The target was a BrnT family toxin from Hyphomicrobiales.

Target sequence: MGQNEKCSWDDGKCSLNIINHGYDFADIEEAFDGRFLITRQDNRRDYGELRYNSLVEFKGRVINITFTPRGGRIHLISVRPASREERTVYHDKVKSR

Starting antibody Fv, with VH and VL each numbered sequentially: VH: QVQLVQSGAEVKKPGSSVKVSCKASGGTLKNYDISWVRQAPGQGLEWMGWIDGYDGRTNYAQKFQGRVIITADESSNTAYMELNSLKSEDTAVYYCAKMDHEVSAGDGLSVIWFLGIWGQGTMVTVSS VL: DIVLTQTPLSLPVSLGDQASISCRSSQSLLDSAGDNPLHWYLQKPGQSPKLLIYKTSNRYSGVPDRFSGSGSGTDFTLKISRVEAEDLGVYFCSQGKKGSPWTFGAGTKLELK

No design here was made or assayed, so all structures and binding effects are computed predictions.

## Variant 1: VH 57 and 108

VH Arg57 was changed to Gly and VH Gly108 to Ser. Arg57 had hydrogen-bonded to the backbone of target Gly71, near the like-charged target Arg73. Gly108, in CDR-H3, had made backbone hydrogen bonds with target Gly34 and Arg35.

Introducing these changes sharply decreased predicted affinity, and the starting design remained the current lead. The complex could not be modelled reliably. Serine may have disturbed a backbone pairing suited to glycine, but neither change was tested alone.

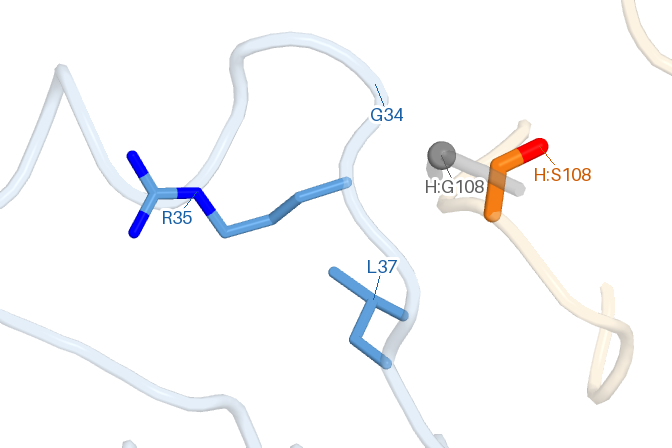
VH Gly108 to Ser beside target Gly34, Arg35 and Leu37, with the old side chain gray, the new one orange and target residues blue. Each close-up shows one of several predicted models, with close polar atoms joined by dashes; the text counts only contacts that most of the models share.

## Variant 2: VH 54 and 57

In CDR-H2, VH Tyr54 was changed to Asp and VH Arg57 to Asn. Tyr54 had rested against target Met1, Arg70 and His75, while Arg57 had bonded to target Gly71.

The prediction placed this variant above the current lead, and both changes were carried forward. Asp54 formed a salt bridge with target Arg70, and Asn57 hydrogen-bonded to target Gln3. Pairing with one target arginine and easing repulsion from another, Arg73, could each have helped.

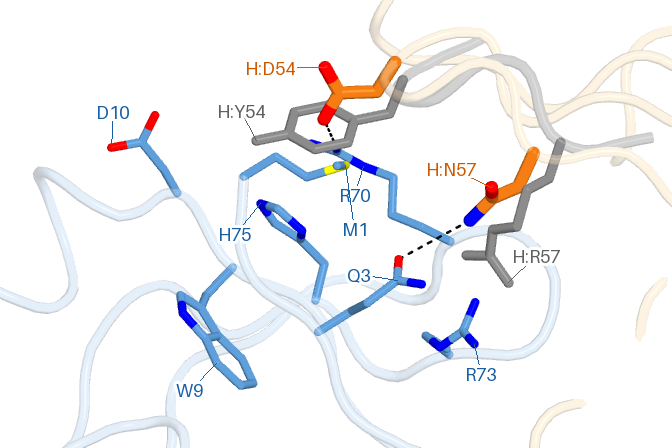
VH Tyr54 to Asp and Arg57 to Asn, with target Met1, Gln3, Arg70, Arg73 and His75.

## Variant 3: VH 109

VH Leu109, which had nestled among target Phe32, Leu37, Thr39, Phe67 and Ile74, was changed to Gln.

This change was expected to lower affinity greatly, and it was dropped. No dependable binding arrangement emerged. A polar amide was probably a poor substitute for leucine in this largely hydrophobic patch, where it would shed water and find few hydrogen-bond partners.

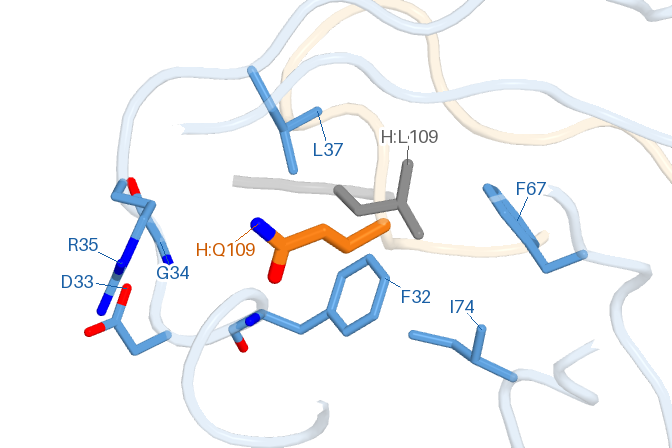
VH Leu109 to Gln among target Phe32, Leu37, Phe67 and Ile74.

## Variant 4: VH 107

VH Asp107 was changed to Gly. In the current lead, it had only grazed target Gly34, Arg35 and Phe36.

The predicted outcome for binding was a steep decline, with the antibody's position left uncertain. Such light contacts did not explain the loss. One possibility was that three consecutive glycines, VH 106 to 108, made the loop too flexible.

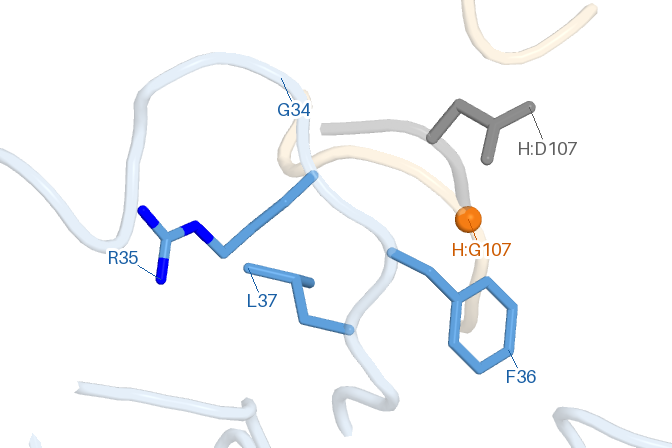
VH Asp107 to Gly beside target Gly34, Arg35, Phe36 and Leu37.

## Variant 5: VH 113

VH Trp113, whose side chain had lain against target Pro69 and Arg70, was changed to Tyr.

Introducing tyrosine greatly decreased predicted affinity, so tryptophan stayed. Tyr113 still met Pro69 but no longer Arg70, which VH Asp52 now touched. The smaller ring probably covered this target loop less well than tryptophan's broad indole.

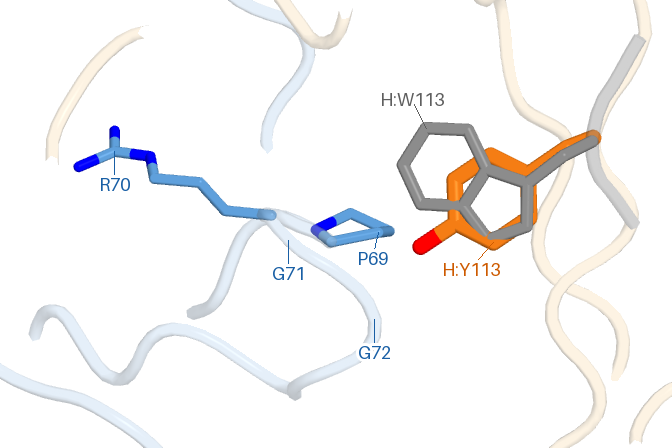
VH Trp113 to Tyr against the target loop from Pro69 to Gly72.

## Variant 6: VH 54

VH Asp54, which had formed a salt bridge with target Arg70, was changed to Lys.

The prediction ranked this variant higher, and it became the current lead, retaining VH Asn57. Lys54 formed a salt bridge with target Glu49 and lay along target Arg70 and His75. VH Asn31 also gained contacts with target Gly48 and Glu49, and a backbone hydrogen bond to Arg70.

Either charge could therefore find a partner here. Lysine's long chain apparently combined packing with the reach to pair with Glu49, outweighing repulsion from Arg70.

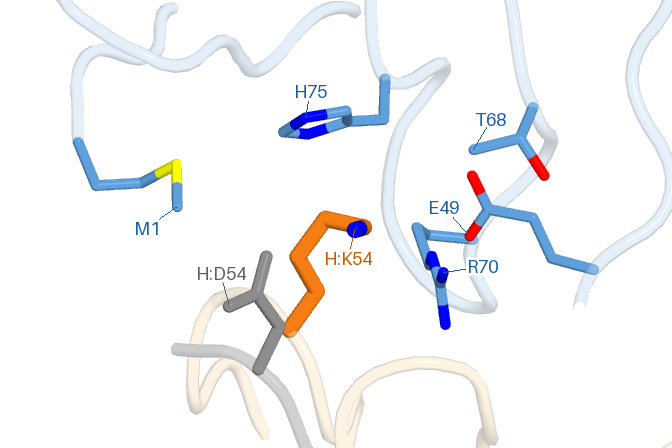
VH Asp54 to Lys, with target Glu49, Arg70 and His75.

## Variant 7: VH 107 and 113

VH Asp107 was changed to Pro and VH Trp113 to Phe. In the current lead, Asp107 had formed a salt bridge with target Arg97, and Trp113 had covered target Pro69, Arg70 and Gly71.

Together, the changes were expected to lower affinity, and neither was kept. Pro107 merely brushed target residues 34 to 37, while Phe113 touched target Pro69, Arg70, Gly72 and Arg73. Target Arg70 gained a salt bridge with VH Asp55 but lost its bonds to VH Asn31 and Asp33. These losses, along with the Arg97 bridge, may have outweighed the gains.

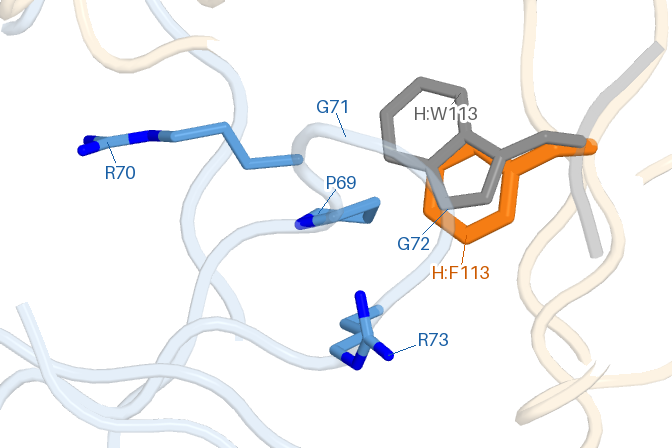
VH Trp113 to Phe near target Pro69 to Arg73, with the old binder superimposed on the new pose.

## Variant 8: VL 98

VL Lys98, in CDR-L3, was changed to Ser. It had made no consistent target contact in the current lead.

The predicted outcome was a large decline in binding, and lysine was retained. Ser98 made no lasting contact either, so direct interactions offered no explanation. Target Arg70 again traded VH Asn31 and Asp33 for VH Asp55, suggesting an indirect effect on how the antibody sat.

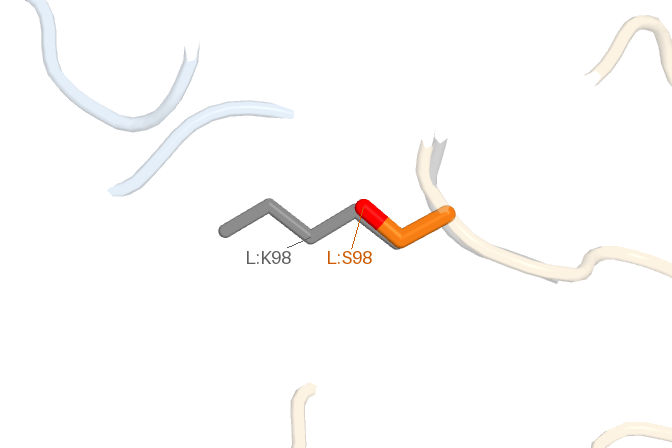
VL Lys98 to Ser, with the old binder superimposed on the new pose and no target residue close enough to draw.

## Variant 9: VH 107 and VL 96

VH Asp107 was changed to Pro and VL Gly96 to Tyr. Asp107 had paired with target Arg97, whereas Gly96 had no regular target partner.

Introducing the pair sharply decreased predicted affinity, and both were discarded. Pro107 made a backbone hydrogen bond with target Phe36 but could not replace the salt bridge. Tyr96 found no stable contact. Elsewhere, some contacts formed, but VH Asn31 lost its bond to target Arg70 and VH Asp55 its bond to target Ser8. Either change might have reshaped its loop.

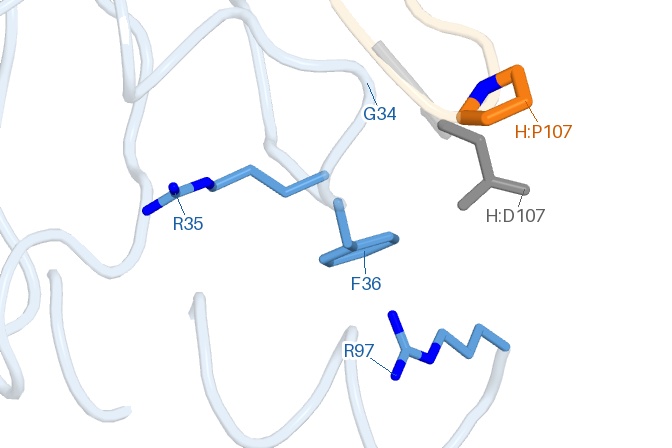
VH Asp107 to Pro, with target Gly34, Arg35, Phe36 and Arg97.

## Variant 10: VH 50 and 113

VH Trp50 was changed to His and VH Trp113 to Glu. Trp50 had pressed against target Gly71 and Gly72, and Trp113 against target Pro69 to Gly71.

Predicted binding fell far below that of the current lead. Both new side chains only skimmed the target loop, and VH Asp33 lost its salt bridge with target Arg70. Glycines leave the backbone exposed to broad, flat rings, and these smaller, more polar residues probably could not provide the same cover.

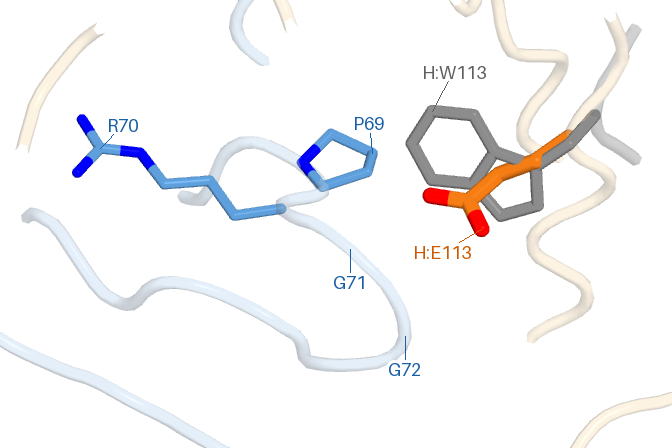
VH Trp113 to Glu beside target Pro69, Arg70, Gly71 and Gly72.

## Variant 11: VH 52 and 106

VH Asp52 was changed to Glu and VH Gly106 to Ser. Asp52 had touched target Arg70, and Gly106 had made a backbone hydrogen bond with target Leu37.

These changes were expected to lower affinity and were set aside. Glu52 kept the Arg70 contact, reached target Gly71 and hydrogen-bonded to the backbone of target Gly72. However, Ser106 lost the Leu37 bond, and VH Gly108 lost its bonds to target Gly34 and Arg35. Disrupted backbone pairing was a plausible cause, although Glu52 may have contributed.

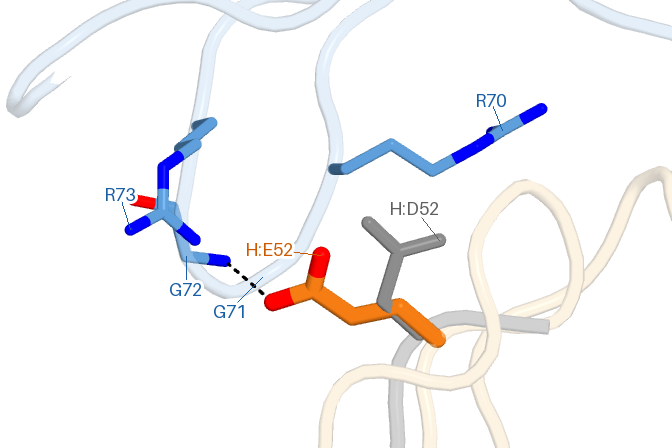
VH Asp52 to Glu beside target Arg70, Gly71, Gly72 and Arg73.

## Variant 12: VH 32 and 50

VH Tyr32, in CDR-H1, was changed to Gln and VH Trp50 to Asn. Tyr32 had lightly touched target Gly48 and Arg70, while Trp50 had covered target Gly71 and Gly72.

The predicted outcome was a severe decline in binding, leaving the current lead in place. Gln32 had no persistent contact, Asn50 scarcely reached Gly71, and VH Asn31 lost its contacts with target Gly48, Glu49 and Arg70. Removing the two rings may have both reduced packing and unsettled CDR-H1.

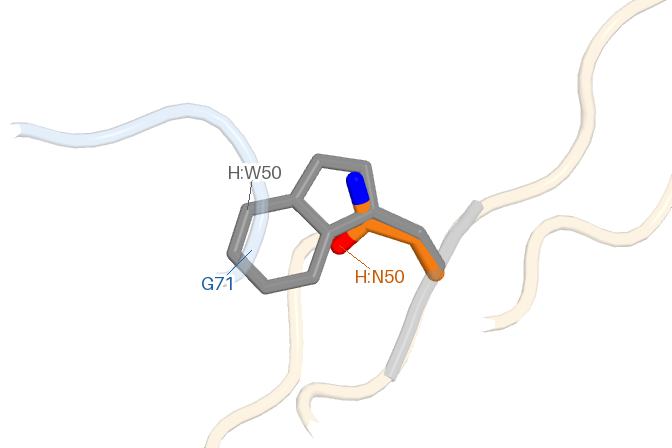
VH Trp50 to Asn near target Gly71, with the old binder superimposed on the new pose.

## Variant 13: VH 32 and 55

VH Tyr32 was changed to Asn and VH Asp55 to Ala. Tyr32 had brushed target Gly48 and Arg70. Asp55 had touched target Met1 and hydrogen-bonded to target Ser8.

Introducing both changes decreased predicted affinity, so neither was adopted. Asn32 made no sustained contact, and Ala55, lacking a polar side chain, only grazed Met1. The salt bridge between VH Lys54 and target Glu49 also disappeared. Losing these polar links probably mattered, though the two changes could not be separated.

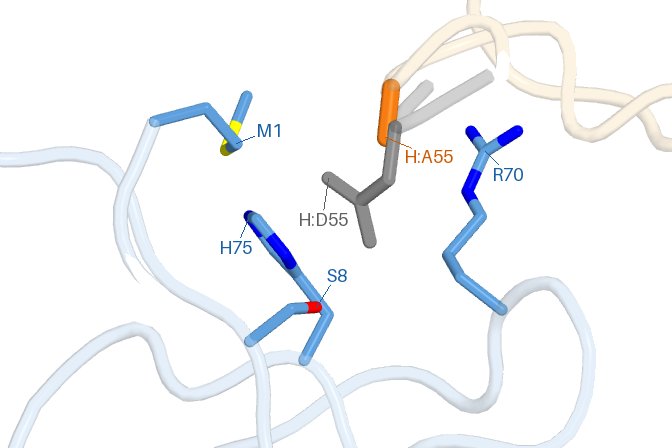
VH Asp55 to Ala, with target Met1, Ser8, Arg70 and His75.

## Variant 14: VH 57 and 113

VH Asn57 was changed back to Arg and VH Trp113 to Phe. Asn57 had hydrogen-bonded to target Gln3, and Trp113 had spanned target Pro69 to Gly71.

The prediction placed this variant below the current lead. Arg57 kept the Gln3 bond but brought positive charge near target Arg73 again. Phe113 touched target Pro69 and Gly72 but missed Arg70 and Gly71. Repulsion, the smaller ring or both could have been responsible.

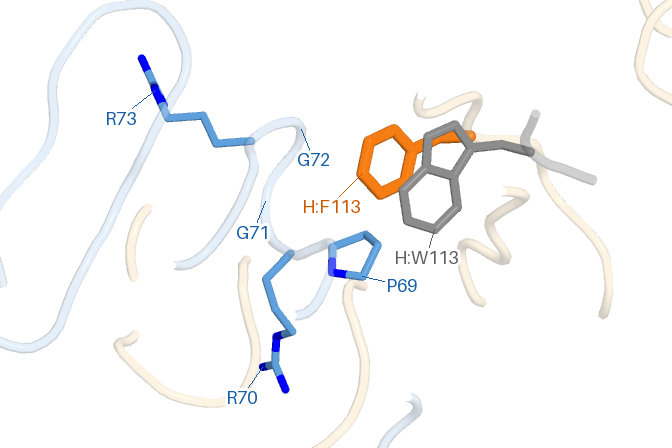
VH Trp113 to Phe beside the target loop from Pro69 to Arg73.

## Variant 15: VH 50 and 57

VH Trp50 was changed to His and VH Asn57 to Val. Trp50 had lain over target Gly71 and Gly72, and Asn57 had bonded to target Gln3.

The pair was expected to lower affinity greatly and was rejected. His50 hydrogen-bonded to the Gly71 backbone, while nonpolar Val57 only skirted target Met1 and Gln3. Target Arg70 once more switched from VH Asn31 and Asp33 to VH Asp55. The new bonds apparently did not repay the lost packing and polar contacts.

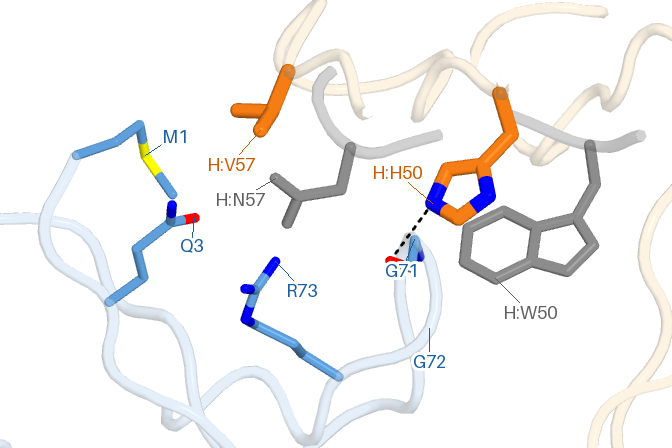
VH Trp50 to His and Asn57 to Val, with target Met1, Gln3, Gly71, Gly72 and Arg73.

## The final design

Variant 6 was the best overall, with far better predicted binding than the start and a confidently modelled interface. It carried two changes, VH Tyr54 to Lys and VH Arg57 to Asn.

Final sequence: VH: QVQLVQSGAEVKKPGSSVKVSCKASGGTLKNYDISWVRQAPGQGLEWMGWIDGKDGNTNYAQKFQGRVIITADESSNTAYMELNSLKSEDTAVYYCAKMDHEVSAGDGLSVIWFLGIWGQGTMVTVSS VL: DIVLTQTPLSLPVSLGDQASISCRSSQSLLDSAGDNPLHWYLQKPGQSPKLLIYKTSNRYSGVPDRFSGSGSGTDFTLKISRVEAEDLGVYFCSQGKKGSPWTFGAGTKLELK

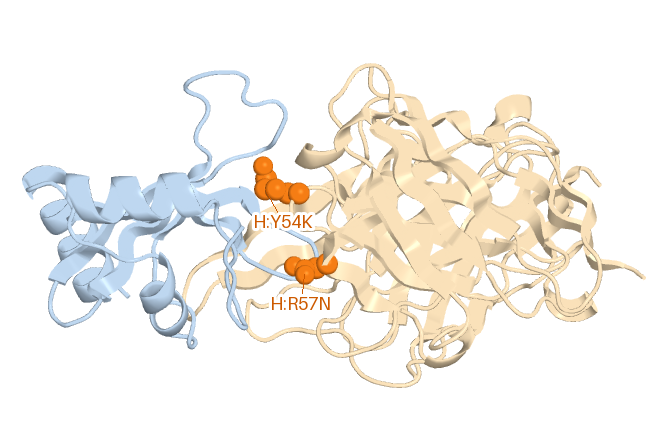
The final complex, with the target pale blue, the binder pale orange and the side chains that differed from the start as orange spheres.

## What the target wanted

In CDR-H3, the predictions favored hydrophobic Leu at VH 109 for the patch around target Phe32, Leu37, Phe67 and Ile74. They also favored glycines at VH 106 and 108 for backbone pairing, although these were varied only alongside other changes, and Asp at VH 107 near target Arg97. VH His101 and Val103 met target Tyr52 but were never varied.

The target loop from Pro69 to Gly72 was best served by large aromatic rings, Trp at VH 50 and 113, with VH Asn31 and Asp33 holding target Arg70. In CDR-H2, the preferred combination was a long, positive Lys54 reaching target Glu49, Asp55 bonding to target Ser8, and neutral, polar Asn57 meeting target Gln3.

The predictions argued against shrinking either tryptophan, putting a polar residue in the hydrophobic patch, altering the CDR-H3 glycine-rich segment or, more tentatively, placing positive charge beside target Arg73. They also favored keeping VL Lys98, which mattered even without a consistent target contact.